Designing a nanobody against a HicB-like antitoxin

The starting design is a 118-residue nanobody set against a HicB-like antitoxin domain-containing protein from Dehalococcoides mccartyi. All structures and binding outcomes here are computed, and none comes from measurement.

Target: METISKNLDYYMGLPYTVVIEPDEDNDGGTYYVARALELTGCIGDGDTPEEALESLAIHKRMWIESQLADGASIPEPQQKFNDYTKLIA

Starting nanobody: QVQLVESGGGLVRPGGSLRLSCAASGSSISKYPVGWYRQAPGKQRELVARIGLFGQTKYADSVKGRFTISRDNAKNAVYLQMNSLKPEDTAVYYCNAKDLYDGFYSYWGQGTQVTVSS

This is the structural model for those sequences.
Amino acid sequence: METISKNLDYYMGLPYTVVIEPDEDNDGGTYYVARALELTGCIGDGDTPEEALESLAIHKRMWIESQLADGASIPEPQQKFNDYTKLIA
Amino acid sequence: QVQLVESGGGLVRPGGSLRLSCAASGSSISKYPVGWYRQAPGKQRELVARIGLFGQTKYADSVKGRFTISRDNAKNAVYLQMNSLKPEDTAVYYCNAKDLYDGFYSYWGQGTQVTVSS
Repeated sequence: METISKNLDYYMGLPYTVVIEPDEDNDGGTYYVARALELTGCIGDGDTPEEALESLAIHKRMWIESQLADGASIPEPQQKFNDYTKLIA
Repeated sequence: QVQLVESGGGLVRPGGSLRLSCAASGSSISKYPVGWYRQAPGKQRELVARIGLFGQTKYADSVKGRFTISRDNAKNAVYLQMNSLKPEDTAVYYCNAKDLYDGFYSYWGQGTQVTVSS
């Protein structure tokens, strides 16, 4: 019997894989995108890496809330040690 | 692909106000961080204001407290409210939408002229 509901707080606490990419070809300064790789299309943006991460947290919350409201499945970070090894290899 | 059309430019006295509009078509403006840039004669184009995917804003120091960027997803548009205009705000103002899902590709409008003069 499962005793813990998988709600917003549950997913927000999961260790999703985050990559931050700078825009080196931008038109007037550096811009950043943070991506949650397991959550397709879930990105954050900003003028600094820190702002991009904060934006990602906002988008991730909204993304998860929308999926929960629709009764859709939400990916969990599976095999993160294996995926982590592929990311650094 | 998104197409952008700026409007709302014009001639205004110092201290006056203008509201620029950046109307988007072909895609939802909500999918892009959007920036207003300006270029005065003989100067490099500069970022004036940007609104991120979720409403986070940044302003050039020269316009802070006078300009406000906003997004209206229902109208598929981004606005720049320009108050307390000064002669040094005279420039062509461009709207830019950046596609963060496709290599940071930028879409630009054709620009709208703002002239602040006695």

Numbering runs sequentially along each chain, not by an antibody scheme. The nanobody's CDR3 lies across target strand residues from E21 to D45. Its CDR2 meets target D45, D47 and the helix bearing S55 and H59, while CDR1 touches target Y31. Each step makes replacements in the nanobody and is compared with the parent, the best design so far.

What do L53I, Q56Y and L100I do together? Nanobody L53 rests on target I43 and D45, Q56 hydrogen-bonds to target D45 and S55, and L100 covers target Y31, V33, I43 and D45.

Prediction: They are predicted to impair binding, and no reliable pose emerges. Altered leucine shapes or lost hydrogen bonds could be responsible.

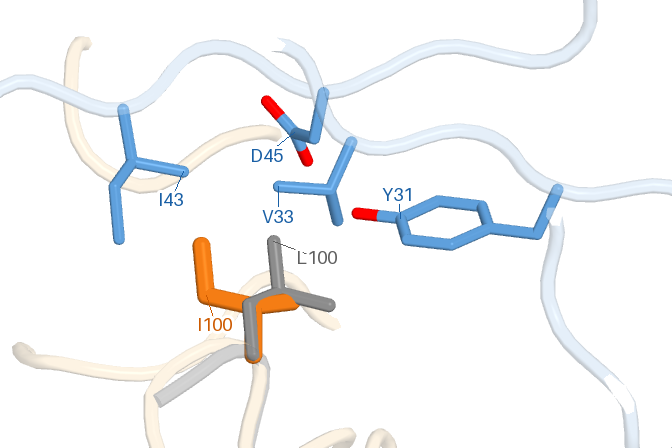
L100I beside target Y31, V33, I43 and D45, with the old side chain gray, the new one orange and the target blue. Dashes in these pictures mark polar contacts in a single prediction; the text counts only contacts that most of the models share.

How does S106N fare, at a CDR3 position with no steady target contact?

Prediction: It is predicted to bind more tightly and is carried forward. The asparagine has no steady contact either, so the contacts do not explain the gain.

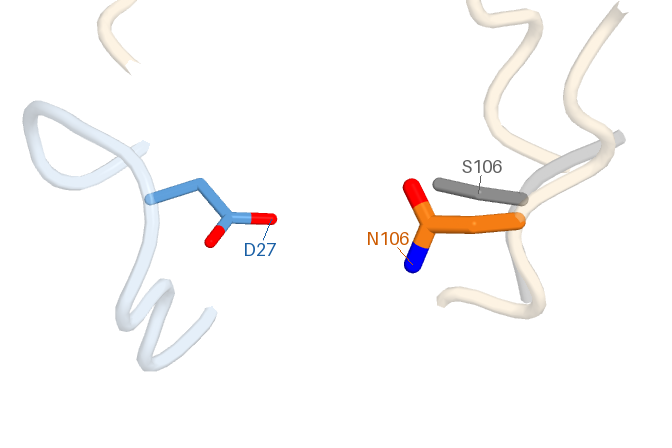
S106N with target D27.

What follows from P33D, L53R and K58N? P33 in CDR1 touches target Y31, while in CDR2, L53 meets target I43 and D45 and K58 lies against target D47.

Prediction: The variant comes out far behind in the prediction, without a dependable pose. Two nonpolar contact residues become charged, which probably spoils their packing.

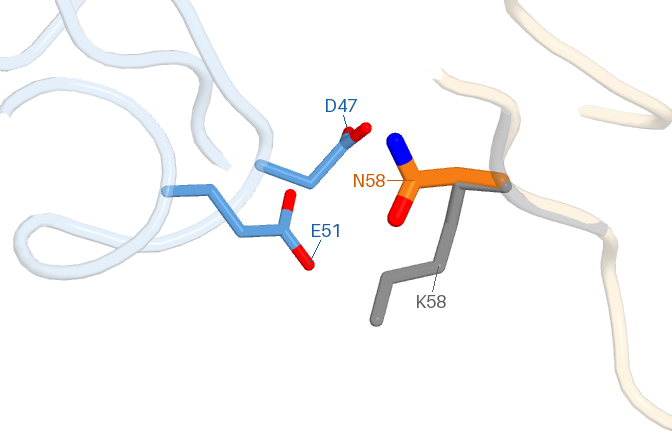
K58N on the parent's pose, with target D47 and E51.

F104 in CDR3 lies over target E21, D23 and V33. What does the added hydroxyl of F104Y do?

Prediction: It is predicted to impair binding. The tyrosine hydrogen-bonds to target E21 and R35 but leaves V33, and nanobody L100 loses target Y31. The new polar bonds apparently do not repay the lost packing.

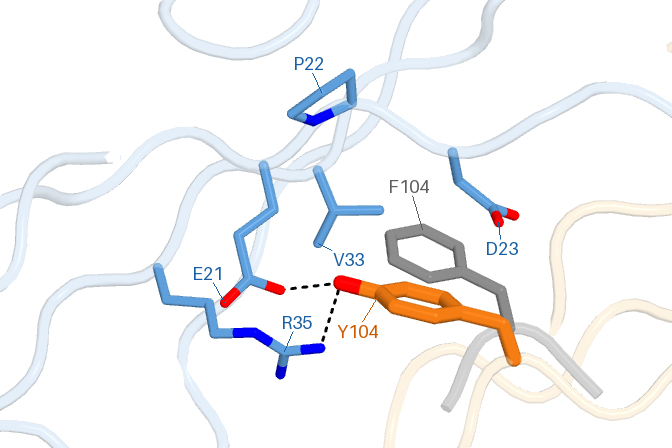
F104Y with target E21, D23, V33 and R35.

What about Y101F with F104D? Y101 in CDR3 hydrogen-bonds to the backbone of target G41 and packs against G41 and I43; F104 covers target E21, D23 and V33.

Prediction: The pair is predicted to bind far worse, with no trustworthy placement. Phenylalanine lacks the hydroxyl, and aspartate would face two target acids, so either may contribute.

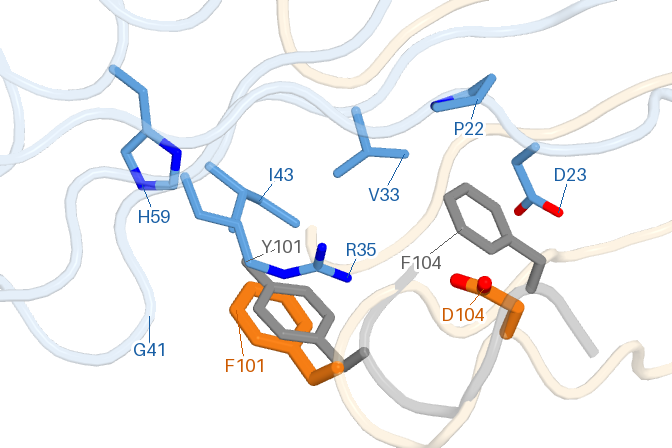
Y101F and F104D with target D23, V33, G41 and I43.

How do L100G and Y101D compare with the parent? These CDR3 neighbours together cover target Y31, V33, G41, I43 and D45.

Prediction: Binding is predicted to be much weaker, and the pose is uncertain. Removing both large side chains likely leaves the target's hydrophobic patch uncovered.

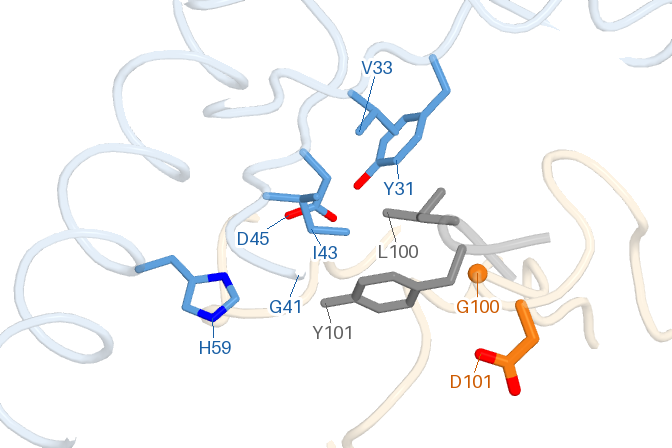
L100G and Y101D on the parent's pose, with target Y31, V33, G41 and I43.

What happens with F104L, which puts a smaller hydrophobic group where the ring meets target E21, D23 and V33?

Prediction: It comes out behind in the prediction. Leucine keeps only D23, suggesting that it spans less of this surface.

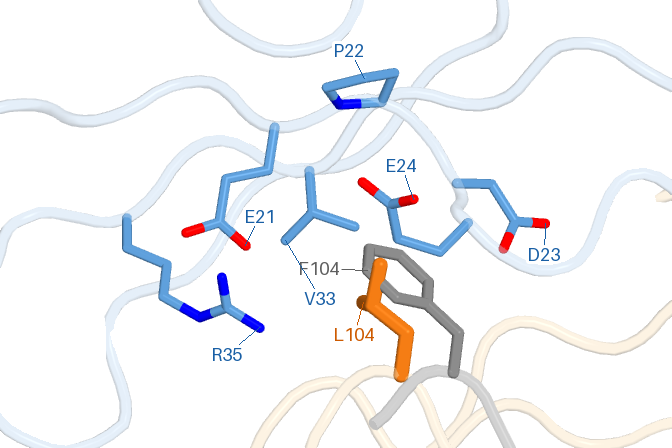
F104L with target E21, D23 and V33.

What does L100I do alone? The leucine packs against target Y31, V33, I43 and D45, and forms a backbone hydrogen bond with R35.

Prediction: This variant is predicted to bind more weakly. Isoleucine retains V33, I43 and the hydrogen bond but loses Y31 and D45. Branching nearer the backbone probably fits this site less well.

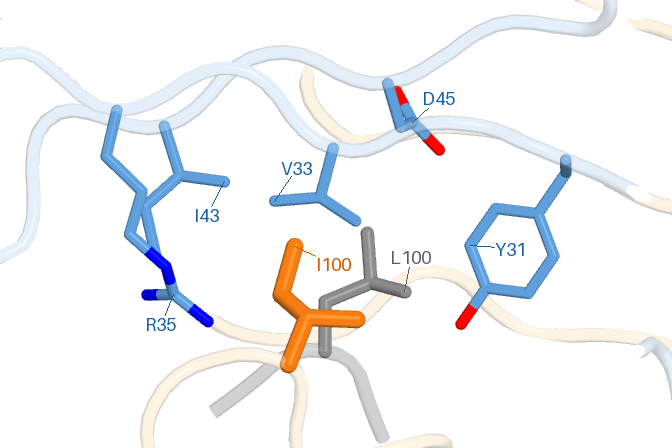
L100I with target Y31, V33, R35, I43 and D45.

What comes of L53A with Y101E? Both original residues touch target I43, with L53 also meeting D45 and Y101 meeting G41.

Prediction: They are predicted to impair binding severely, leaving no convincing pose. Target I43 plausibly loses cover from two sides, and another acid approaches an already acidic protein.

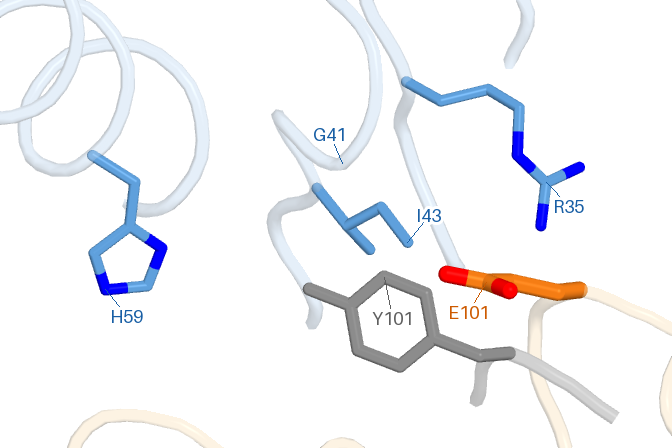
Y101E with target R35, G41 and I43.

How does CDR2 respond to R50M, G52L and K58R? R50 forms salt bridges with target D25 and D47 and leans on Y31. G52 grazes target Y31 and D45, and K58 touches D47.

Prediction: The design falls far behind in the prediction and has no settled pose. Methionine cannot form salt bridges, and leucine may crowd the space at 52.

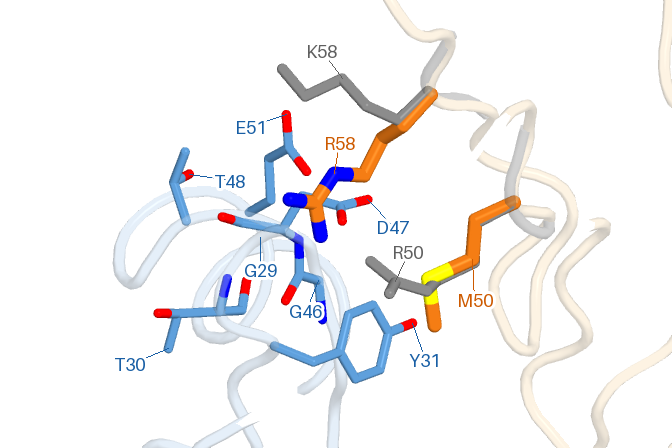
K58R and R50M on the parent's pose, with target Y31, D47 and E51.

What about R50Y and F54L? R50 pairs with target D25 and D47, while F54 in CDR2 sits on target helix residues I58, H59 and M62.

Prediction: The combination is predicted to bind much worse, and its placement is unreliable. Losing the positive charge is a plausible cause, though F54L is not tested separately.

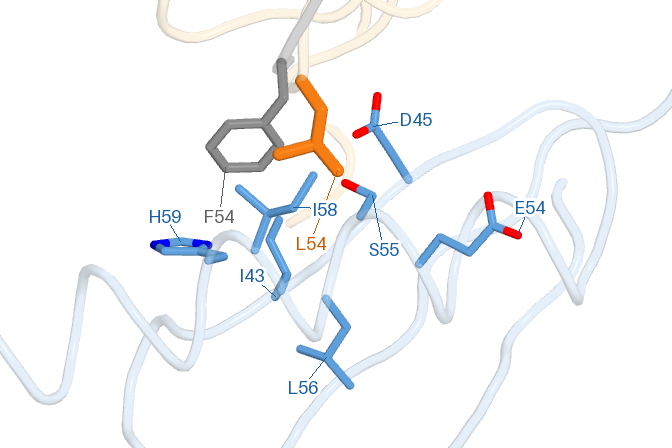
F54L on the parent's pose, with target S55, I58 and H59.

Y101 meets target G41 and I43, and F104 meets target E21, D23 and V33. What do Y101H and F104Q do?

Prediction: They are predicted to weaken binding. Histidine keeps the packing but not the G41 hydrogen bond, glutamine only skims the surface, and nanobody L100 loses target Y31 and D45. CDR3 seems to sit less snugly.

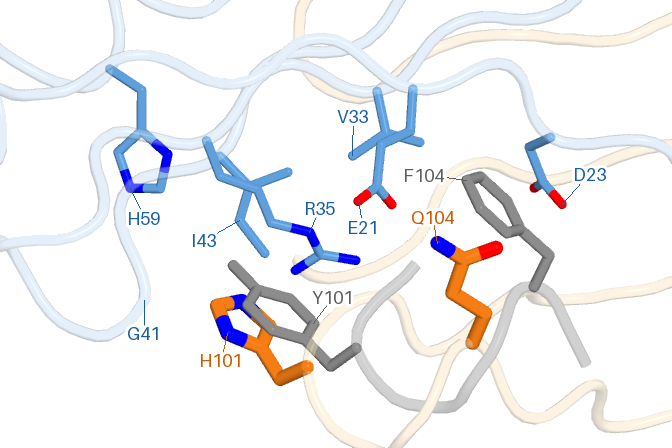
F104Q and Y101H with target E21, D23, G41 and I43.

What is the effect of P33A with F54M? P33 touches target Y31, and F54 lies on target I58, H59 and M62.

Prediction: The pair is predicted to improve binding and joins the parent. Alanine keeps Y31, while methionine exchanges M62 for S55. Framework Y37 gains a hydrogen bond to target N26, though L100 loses target I43. Flexible methionine may suit the helix, but neither replacement is isolated.

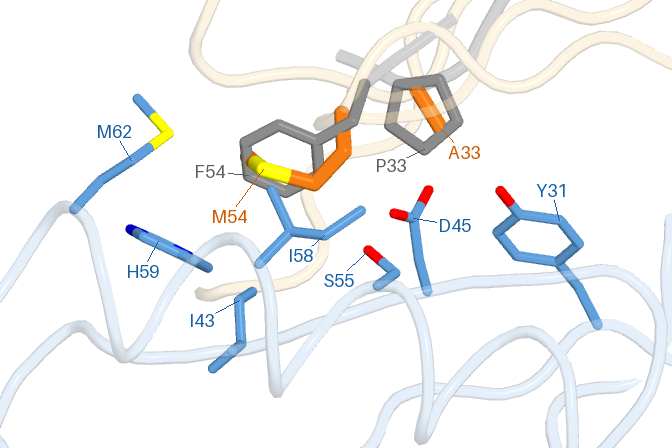
F54M and P33A with target Y31, S55, I58, H59 and M62.

How do R50K, L53Q and F104N fare? R50 bridges target D25 and D47, L53 rests on target I43 and D45, and F104 covers target E21, D23 and V33.

Prediction: Much weaker binding is predicted, with no credible pose. Although the charge at 50 survives, two hydrophobic residues become polar, which may undo their packing.

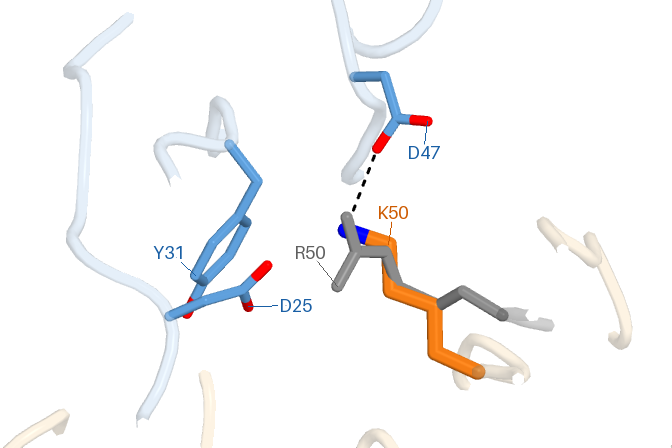
R50K with target D25, Y31 and D47.

What does L53E do by itself? The leucine packs against target I43 and D45, with a backbone hydrogen bond to D45.

Prediction: It is predicted to impair binding greatly, and no firm pose is found. Glutamate probably makes a poor partner for I43 and is repelled by D45.

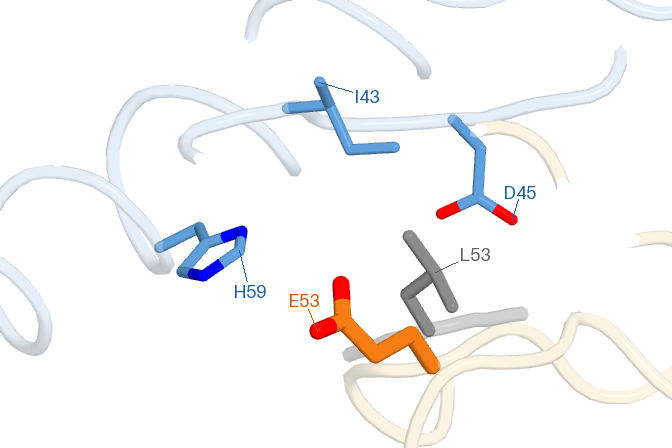
L53E on the parent's pose, with target I43, D45 and H59.

What follows from G52N, D102G and F104L? G52 brushes target Y31 and D45, D102 in CDR3 has no steady contact, and F104 covers target E21, D23 and V33.

Prediction: The trio is predicted to bind better and becomes the parent. N52 hydrogen-bonds to the backbone of target D45, a bond Q56 gives up. G102 has no steady contact, and L104 keeps E21 and D23. Nanobody K58 gains a salt bridge to target E51, and framework R45 replaces Y37 in bonding to target N26. Since F104L alone came out behind earlier, the gain may come from the asparagine or from shedding an acid near an acidic target.

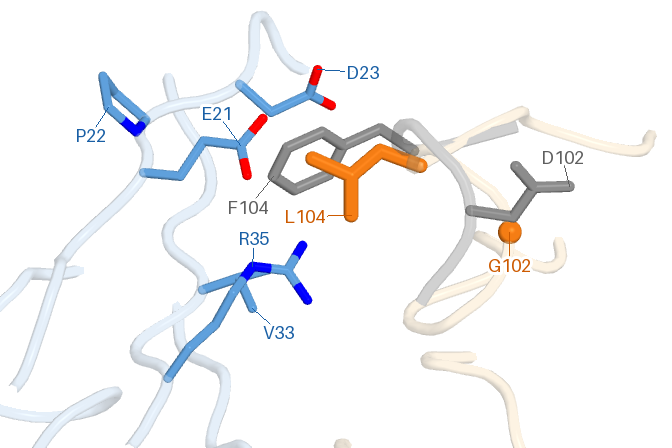
F104L and D102G with target E21, D23, V33 and R35.

What do R50G, L53N and L104Y do? R50 pairs with target D25 and D47, L53 packs against target I43, and L104 touches target E21 and D23.

Prediction: They come out far behind in the prediction, lacking a reliable pose. Losing both salt bridges and a hydrophobic contact is a likely reason.

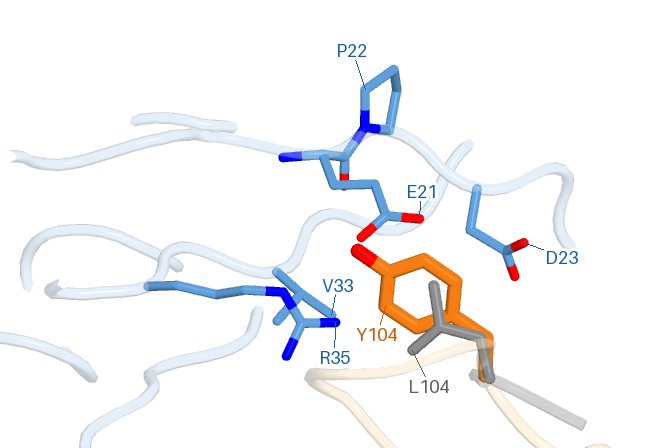
L104Y on the parent's pose, with target E21, D23, V33 and R35.

How about L100I with Y101W? In this parent L100 touches only target D45, while Y101 packs against target G41 and I43 and hydrogen-bonds to the G41 backbone.

Prediction: The pair is predicted to bind far more weakly. Isoleucine adds Y31 and V33, but tryptophan loses the G41 bond, and framework Y37 and R45 lose their contacts with target D25 and N26. The extra packing apparently cannot offset these losses.

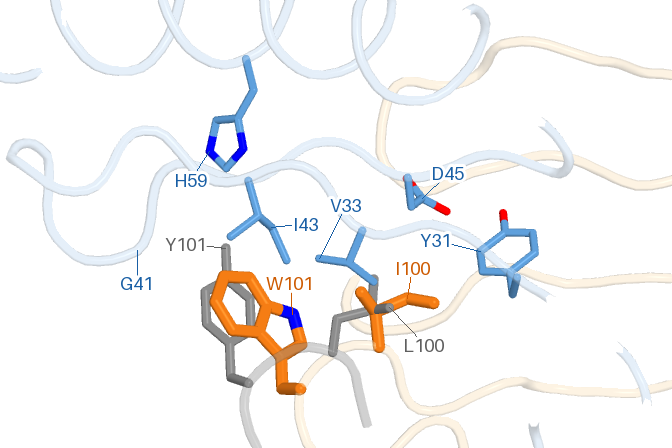
L100I and Y101W with target Y31, V33, G41, I43 and D45.

The best design carries P33A, G52N, F54M, D102G, F104L and S106N. It is predicted to bind far better than the start, with a confidently modelled interface.

Final nanobody: QVQLVESGGGLVRPGGSLRLSCAASGSSISKYAVGWYRQAPGKQRELVARINLMGQTKYADSVKGRFTISRDNAKNAVYLQMNSLKPEDTAVYYCNAKDLYGGLYNYWGQGTQVTVSS

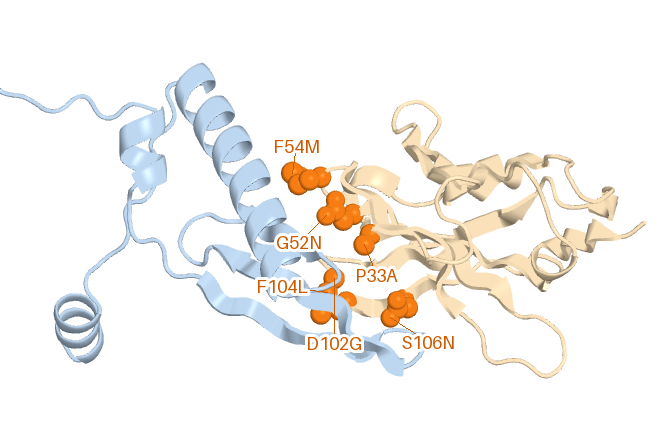
The final complex, with the target pale blue, the nanobody pale orange and the replaced side chains as orange spheres.

The predictions favor a binder that combines hydrophobic packing around target I43 with positive charges facing the acids. Leucine is preferred at nanobody 53 and 100, and tyrosine at 101, where it bonds to the target G41 backbone. R50 pairs with target D25 and D47, K58 with E51, and K98 with D23. Every variant altering R50 or Y101 comes out behind, although always with other replacements present.

The favored design also has alanine at 33, asparagine at 52 against target D45, methionine at 54 on the helix, glycine at 102 and asparagine at 106, which now bonds to target N26 in a loop the framework also contacts. Position 104 suits phenylalanine or, in the right company, leucine. The predictions argue against acids at 53, 101 or 104, against stripping large side chains from 100 and 101, and against assuming that a similar residue or an extra hydrogen bond will help.